# An antibody at the surface of a ferredoxin domain

An arginine on a loop, directly after a cysteine, marked this site on a 2Fe-2S ferredoxin-type domain-containing protein. Its side chain offered an antibody both a positive charge to pair with and a broad surface to lie against.

Target sequence: MPTITAQGRTIDCESGANLRQVLLKNGIDLYNGGSTVINCRGIGTCGTCSVEIEGDVSEMDWREKARLSLPPHNPEKSRRLACQVRVLGDIRVTKHGGFWGQEDTVQWKPET

Starting antibody Fv: VH: QVQLVQSGAEVKKPGASVKVSCKASGYTFDDYNINWVRQAPGQGLEWMGWIEPFNGKTDYAQKVQGRVTMTADTSTSTAYMDLRSLRSDDTAVYYCARYNNDPDESGMDVWGQGTTVTVSS VL: DIVMTQTPLSLSVTPGQPASISCKSSQSPKYDFLVGLLYWYLQKPGQPPQLLIYELSKRFSGVPDRFSGSGSGTDFTLKISRVEAEDVGIYYCMQHGDTTDTFGQGTKVEIK

The predicted pose of the binder on its target:
Amino acid sequence: MPTITAQGRTIDCESGANLRQVLLKNGIDLYNGGSTVINCRGIGTCGTCSVEIEGDVSEMDWREKARLSLPPHNPEKSRRLACQVRVLGDIRVTKHGGFWGQEDTVQWKPET
Amino acid sequence: QVQLVQSGAEVKKPGASVKVSCKASGYTFDDYNINWVRQAPGQGLEWMGWIEPFNGKTDYAQKVQGRVTMTADTSTSTAYMDLRSLRSDDTAVYYCARYNNDPDESGMDVWGQGTTVTVSS
Amino acid sequence: DIVMTQTPLSLSVTPGQPASISCKSSQSPKYDFLVGLLYWYLQKPGQPPQLLIYELSKRFSGVPDRFSGSGSGTDFTLKISRVEAEDVGIYYCMQHGDTTDTFGQGTKVEIK
């Protein structure tokens, strides 16, 4: 079973699991500030579930690439939209600051 | 064998309320949103709203805003749609549908069998 | 609010002949990628709706390759290259909005 290391937690999941759902069900603070309440509920249009991922995940689809290429995101930052990610192997997740997680500042790290 | 099974037909008078149940099986209920869609006799599909079961968040169509409450009981894998202040034009078949939002495939991929609600005086 | 308009509302087809159903949204999407959030559902007689085409042009599992979806901007098309008796029913387009969804009024397909 793949493992997710996020916000000081280690979470087991099924291969192919939706990252947004696994993180939220396990109490991980995936959203920052107001986006905790107001988001697209995983459709992939709002860009607020963005995280940085190290490890084995599904490739980006066209929709995710398109959203991450639009402000306030910077496509050169290698972010992923958690709602559009399938977990394929062990991963480490970092959440960045800002309403969309778009900043360079770190909100939380895999181990913290 | 992913399945949504809805409660049986209901006959109501104007001004009453109806609560339709939608029991899920064959998948992890908390992982997918549930949509409610209705269809009046001889008419097309009308989206009513949806619920995110693990946290209870909802969005409703404007036409039913204020009269509908959608809930989910994760311990029984059952979604509910409660429509109040019924009118004759609420006569319809009510469907629940699972929204698959996995990256490889999306849409309302599994539908309940439908629940006929008749509102007549 | 988005209004989805289908034409024709009814279509009578000789078996083996092609059919084409148009769906038009009342608003251009804010971003080009939102065009890809267009879906087609089929409701066969006496049955609940079933997913046919997702994300503009992708066939749902088990859907024959005689069905194809396309579109851009506000104009969308479902084509059936050779209509068969099992294809009878009412076809609905559906588009995601930000927090709500909208169906077209439906196109009834019948066999001549």

Every structure and outcome here came from a predictive model, and binding was never measured. Numbering runs sequentially along each chain.

At the start, the second heavy-chain loop, CDR-H2, met that arginine, target Arg41, along with Arg20. CDR-H3 reached target Arg86, while the light chain covered the target helix bearing Trp62 and Arg63. Each trial was compared with the baseline, the best design up to that point.

## CDR-H2 and its neighbours

Trial 1 combined heavy-chain p.Asn33Arg and p.Glu52Asp with light-chain p.Phe33Tyr, and underperformed badly in silico. The variant could not be placed reliably, leaving its contacts unknown. Heavy-chain Glu52 had formed a salt bridge with target Arg20, which a shorter aspartate might miss, and the new arginine risked repelling target Arg41. Light-chain Phe33 had nestled among target Thr45, Trp62, Ala66, Arg67 and Leu70, where an added hydroxyl might fit poorly.

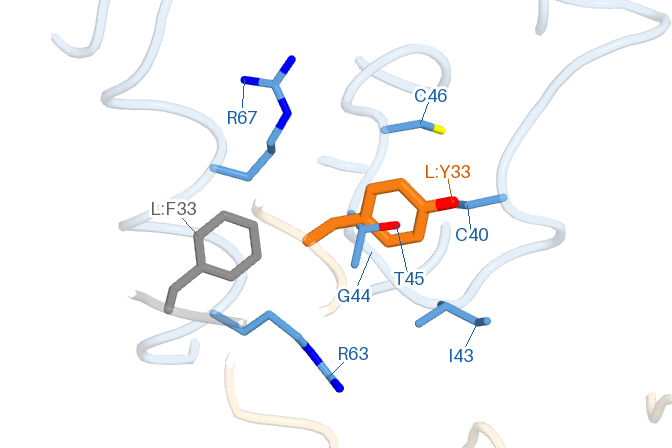
Light-chain p.Phe33Tyr, overlaid on the baseline pose near target Thr45 and Arg67, with the old side chain gray, the new one orange and target residues blue. These views use one predicted model apiece and draw its polar contacts as dashes; the text goes by what most predictions agree on, which may be fewer bonds.

In trial 2, heavy-chain p.Glu52Arg and p.Asp102Gly also underperformed by a wide margin, with no dependable arrangement predicted. The original acids had paired with target Arg20 and Arg86, respectively. Removing both, and putting a positive charge opposite Arg20, plausibly spoiled the charge match.

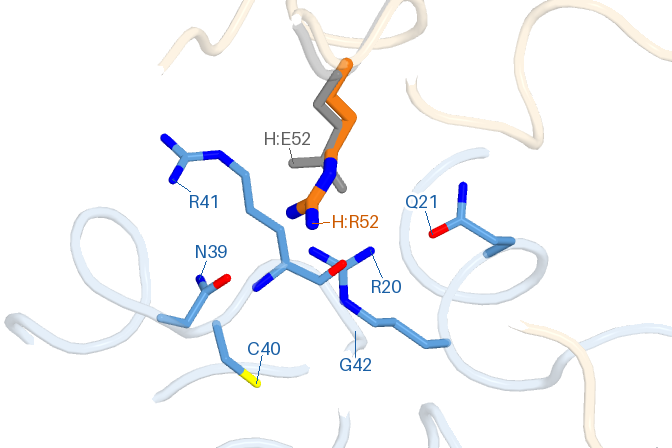
Heavy-chain p.Glu52Arg, superimposed on the baseline pose beside target Arg20 and Arg41.

Heavy-chain p.Trp50Glu and p.Phe54Thr, in trial 3, roughly matched the baseline and were not kept. The tryptophan had rested against target Arg41 and Ile43, whereas the glutamate formed a salt bridge with Arg41, as did light-chain Asp101. Threonine retained the phenylalanine's contact with target Leu24 and added Lys25. New charge pairs may have offset the loss of aromatic surface.

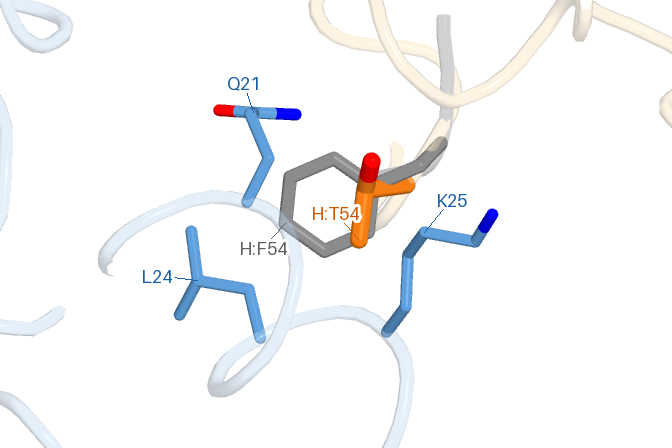
Heavy-chain p.Phe54Thr beside target Gln21, Leu24 and Lys25.

Trial 4, with heavy-chain p.Glu52Pro and p.Asp59Tyr plus light-chain p.Gly36His, greatly underperformed in silico. No trustworthy complex emerged. The heavy-chain substitutions removed the acids paired with target Arg20 and Arg41, while histidine added bulk where glycine had grazed target Trp62. Any of these could have contributed.

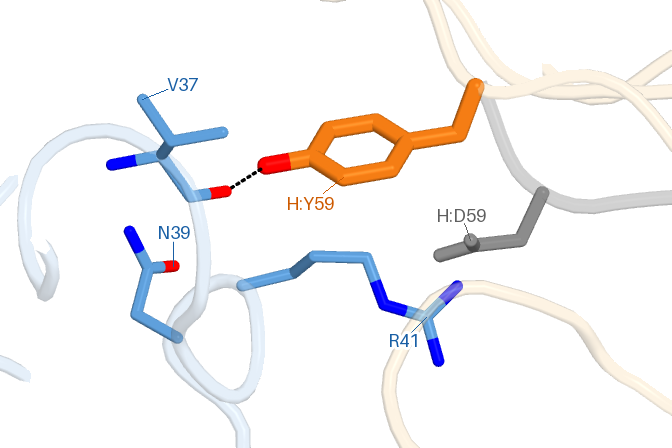
Heavy-chain p.Asp59Tyr with target Val37, Asn39 and Arg41.

## CDR-H3 and the adjoining light chain

Trial 5 paired heavy-chain p.Asp102Tyr with light-chain p.Glu55Asp and outperformed the starting design in silico, becoming the baseline. Tyrosine gave up the salt bridge to target Arg86, but lay against Arg86 and Asn18 and hydrogen-bonded to the backbone of Gly16 and Asn18. The shorter light-chain acid kept its bridge to target Arg63, engaged Trp62 and no longer sat close to the negative Asp61. Either the added contacts or reduced repulsion could have helped.

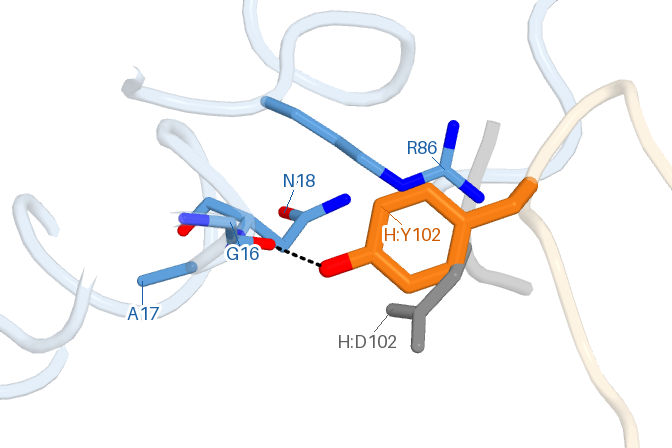
Heavy-chain p.Asp102Tyr among target Gly16, Ala17, Asn18 and Arg86.

With heavy-chain p.Trp50Tyr and p.Tyr99Glu and light-chain p.Asp55Glu, trial 6 underperformed that baseline. Heavy-chain Glu99 gained a salt bridge to target Arg41, where tyrosine had only brushed Ile43. However, the smaller ring at heavy-chain position 50 lost target Ile43, and light-chain Glu55 again approached target Asp61. Those costs may have outweighed the new bridge.

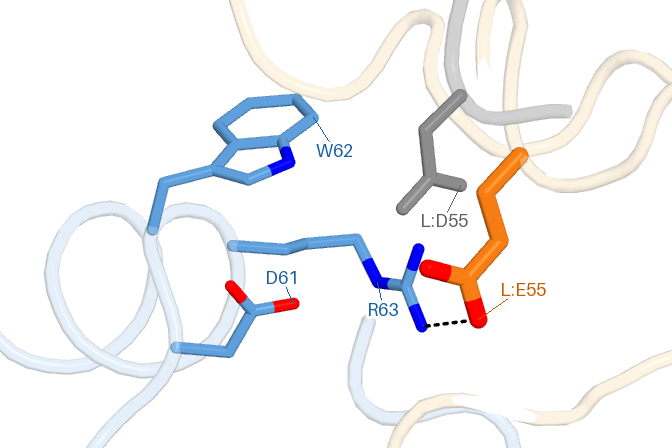
Light-chain p.Asp55Glu near target Asp61, Trp62 and Arg63.

Trial 7 introduced heavy-chain p.Tyr102Asp and p.Asp104Gly with light-chain p.Asp55Glu, outperformed the baseline in silico and replaced it. Heavy-chain position 104 traded a salt bridge with target Arg86 for a backbone hydrogen bond to Gln84. Heavy-chain Asp102 lost the tyrosine's hydrogen bonds and merely skimmed target Arg86. Light-chain Glu55 held target Trp62 and Arg63 despite the nearby Asp61.

Two of these substitutions restored starting residues, so the gain over the start belonged to heavy-chain p.Asp104Gly alone. Glycine's flexible backbone may have let the loop settle differently, consistent with heavy-chain Asn101 and Pro103 now reaching target Asn18.

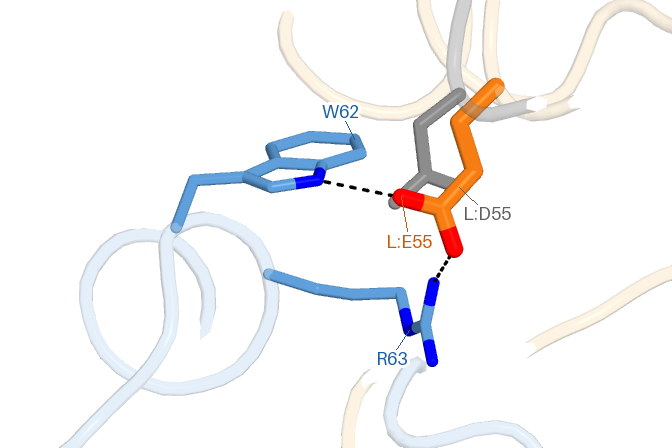
Light-chain p.Asp55Glu alongside target Trp62 and Arg63.

Heavy-chain p.Asn101Tyr and p.Ser106Arg underperformed sharply in trial 8. The tyrosine exchanged a backbone hydrogen bond to target Asn18 for contacts with Gln21, Arg41 and Gly42. The arginine bonded to target Gln84, where serine had made only faint contact with Arg63. But the antibody shifted, and heavy-chain Asn33 and Glu52 lost contacts with target Arg41, suggesting that the larger side chains displaced their neighbours.

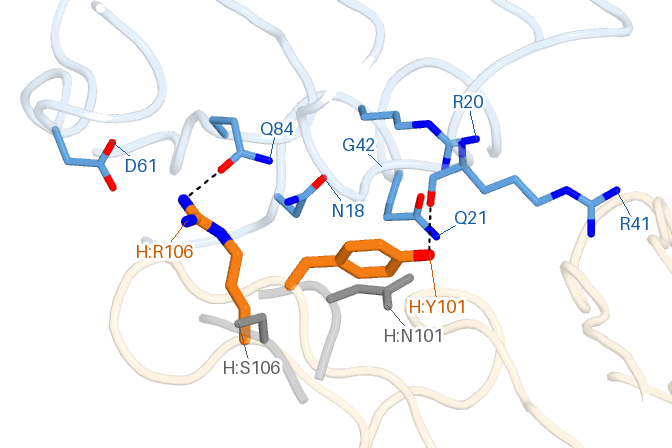
Heavy-chain p.Asn101Tyr and p.Ser106Arg with target Asn18, Gln21, Arg41, Gly42 and Gln84.

In trial 9, heavy-chain p.Asp31Gln and p.Pro103Asp with light-chain p.Gly36Phe underperformed severely in silico, and the model found no reliable placement. Heavy-chain Asp31 had paired with target Lys25, and heavy-chain Pro103 had fitted against target Asn18, Gln84, Val85 and Arg86. A lost charge pair, a less rigid loop and crowding near target Trp62 were all possible causes.

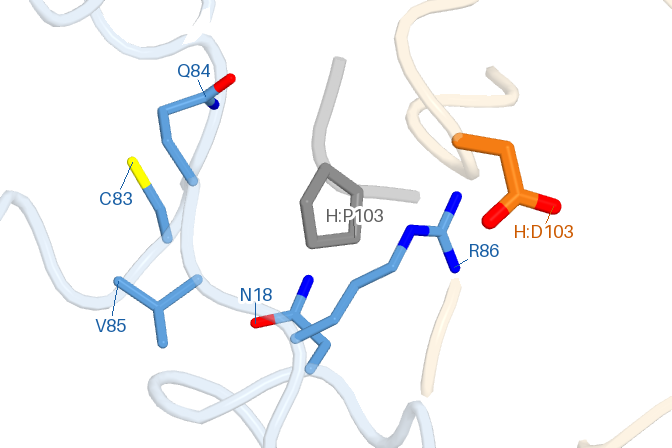
Heavy-chain p.Pro103Asp, laid over the baseline pose near target Asn18, Gln84, Val85 and Arg86.

Trial 10 brought together heavy-chain p.Tyr99Glu, p.Asp102Tyr and p.Met108Leu, which outperformed the baseline in silico and were carried forward. Glutamate replaced a glancing contact with target Ile43 with a salt bridge to Arg41, while heavy-chain Asp59 lost its own bridge there. The new tyrosine lay against target Asn18 and made a backbone hydrogen bond to Arg63, where aspartate had hardly reached Arg86.

Heavy-chain position 108 had no consistent target contact before or after, so any effect was probably indirect. No substitution could take sole credit, particularly as the same glutamate had appeared in trial 6.

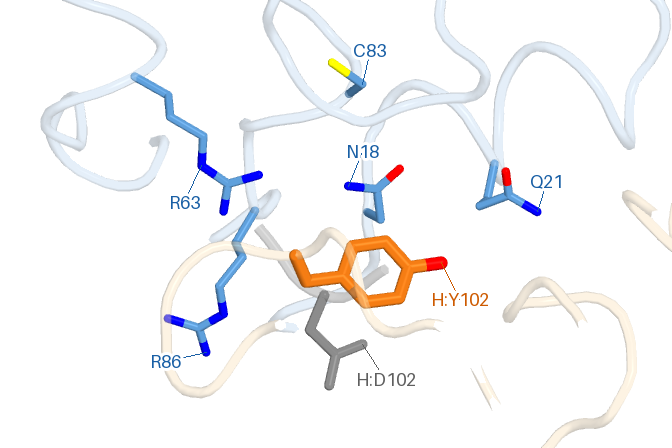
Heavy-chain p.Asp102Tyr with target Asn18, Gln21, Arg63 and Arg86.

## Around target Arg63 and Asn18

Light-chain p.Glu55Leu and p.Asp98Glu, in trial 11, underperformed the new baseline by a large margin. Leucine lost the hydrogen bond to target Trp62 and the salt bridge to Arg63, and heavy-chain Asn101 and Tyr102 lost their backbone bonds to that arginine. Light-chain position 98 also dropped its backbone bond to target Arg41. Depriving target Arg63 of its acidic partner may have unsettled both chains.

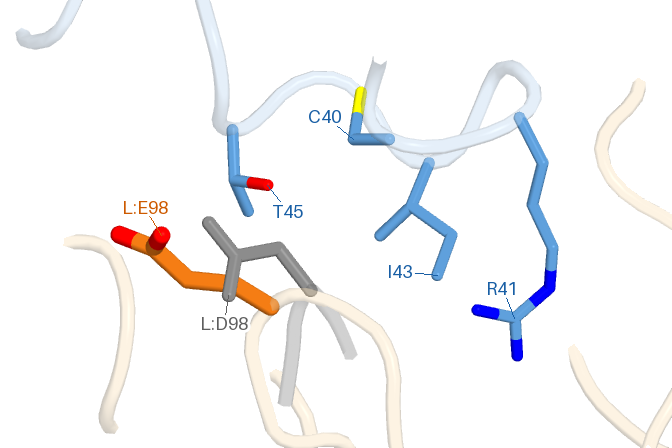
Light-chain p.Asp98Glu near target Cys40, Arg41, Ile43 and Thr45.

Trial 12, carrying heavy-chain p.Asp30Gly and p.Tyr102Ala, underperformed in silico. Both positions kept their backbone hydrogen bonds, to target Gln21 and Arg63 respectively. What disappeared were the aspartate's salt bridge to target Lys25 and the ring's contact with Asn18, suggesting that at least one side chain contributed.

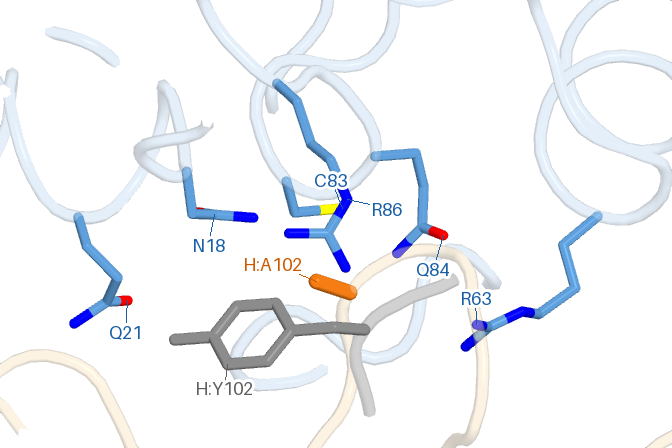
Heavy-chain p.Tyr102Ala beside target Asn18, Gln21 and Arg63.

In trial 13, heavy-chain p.Tyr102Leu with light-chain p.Gly36Phe and p.Glu55Met underperformed heavily. Leucine preserved the tyrosine's contacts, and phenylalanine found no stable partner where glycine had grazed target Trp62. Methionine touched target Ile43, Trp62 and Arg63 but could not supply a salt bridge. As in trial 11, the missing negative charge was a plausible cause.

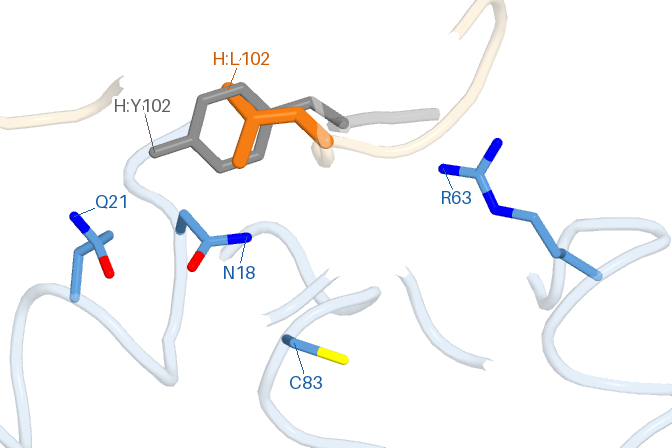
Heavy-chain p.Tyr102Leu among target Asn18, Gln21, Arg63 and Cys83.

## Along the target helix from Arg20 to Lys25

Heavy-chain p.Trp50Thr, p.Glu52Tyr and p.Gly104Arg greatly underperformed in silico in trial 14. The predicted complex was too uncertain to interpret. The substitutions removed a ring from target Arg41 and an acid from Arg20, and put a long side chain where flexibility had seemed useful.

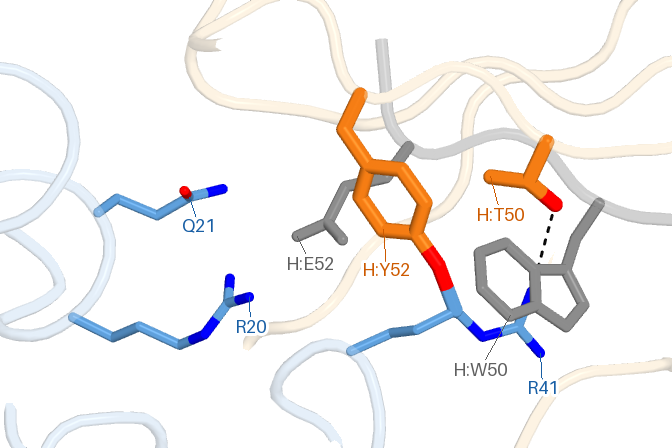
Heavy-chain p.Glu52Tyr and p.Trp50Thr with target Arg20, Gln21 and Arg41.

Trial 15 combined heavy-chain p.Thr28Leu and p.Tyr102Phe with light-chain p.Asp98Glu and came out about level, leaving the baseline unchanged. Leucine lost only a marginal contact with target Lys25. Phenylalanine kept the tyrosine's contacts and added target Gln21, suggesting that the hydroxyl was dispensable. Light-chain Glu98 retained the backbone bond to target Arg41 and touched Cys40 and Cys46. Its tolerance here pointed toward light-chain p.Glu55Leu as the likelier problem in trial 11.

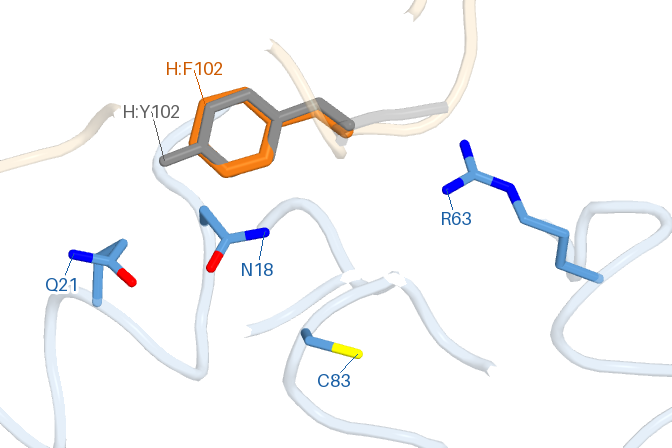
Heavy-chain p.Tyr102Phe near target Asn18, Gln21, Arg63 and Cys83.

## The whole interface

The best design came from trial 10 and far outperformed the start in silico, with a confidently predicted interface. It carried heavy-chain p.Tyr99Glu, p.Asp102Tyr, p.Asp104Gly and p.Met108Leu alongside the original light chain.

Final sequence: VH: QVQLVQSGAEVKKPGASVKVSCKASGYTFDDYNINWVRQAPGQGLEWMGWIEPFNGKTDYAQKVQGRVTMTADTSTSTAYMDLRSLRSDDTAVYYCARENNYPGESGLDVWGQGTTVTVSS VL: DIVMTQTPLSLSVTPGQPASISCKSSQSPKYDFLVGLLYWYLQKPGQPPQLLIYELSKRFSGVPDRFSGSGSGTDFTLKISRVEAEDVGIYYCMQHGDTTDTFGQGTKVEIK

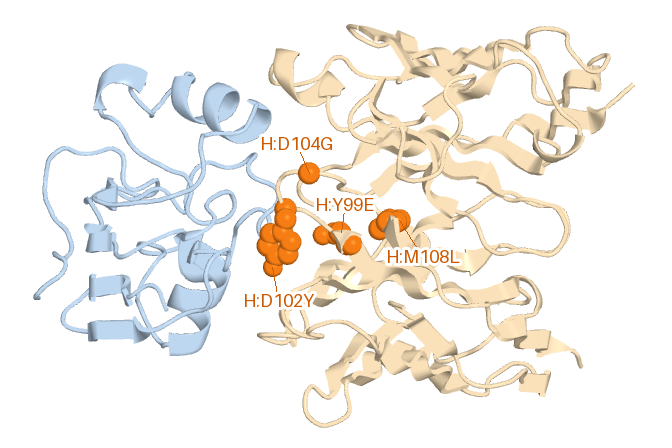
The final complex, with the target pale blue, the antibody pale orange and side chains that differ from the start shown as orange spheres.

The predictions favored acids facing the target's positive charges: heavy-chain Glu52 at Arg20, heavy-chain Glu99 at Arg41, heavy-chain Asp30 and Asp31 at Lys25, and light-chain Glu55 or Asp55 at Arg63. They also favored glycine at heavy-chain position 104 and, less certainly, an aromatic ring at heavy-chain position 102 against target Asn18. Light-chain Phe33 supplied broad packing around target Trp62, while the rings at heavy-chain positions 50 and 54 appeared replaceable.

The modelled results argued against replacing heavy-chain Glu52, making light-chain position 55 nonpolar, or enlarging light-chain Gly36 and heavy-chain Asn101, Gly104 and Ser106. Each of those changes came with other substitutions, so the warnings were strongest where different combinations agreed, above all at heavy-chain Glu52.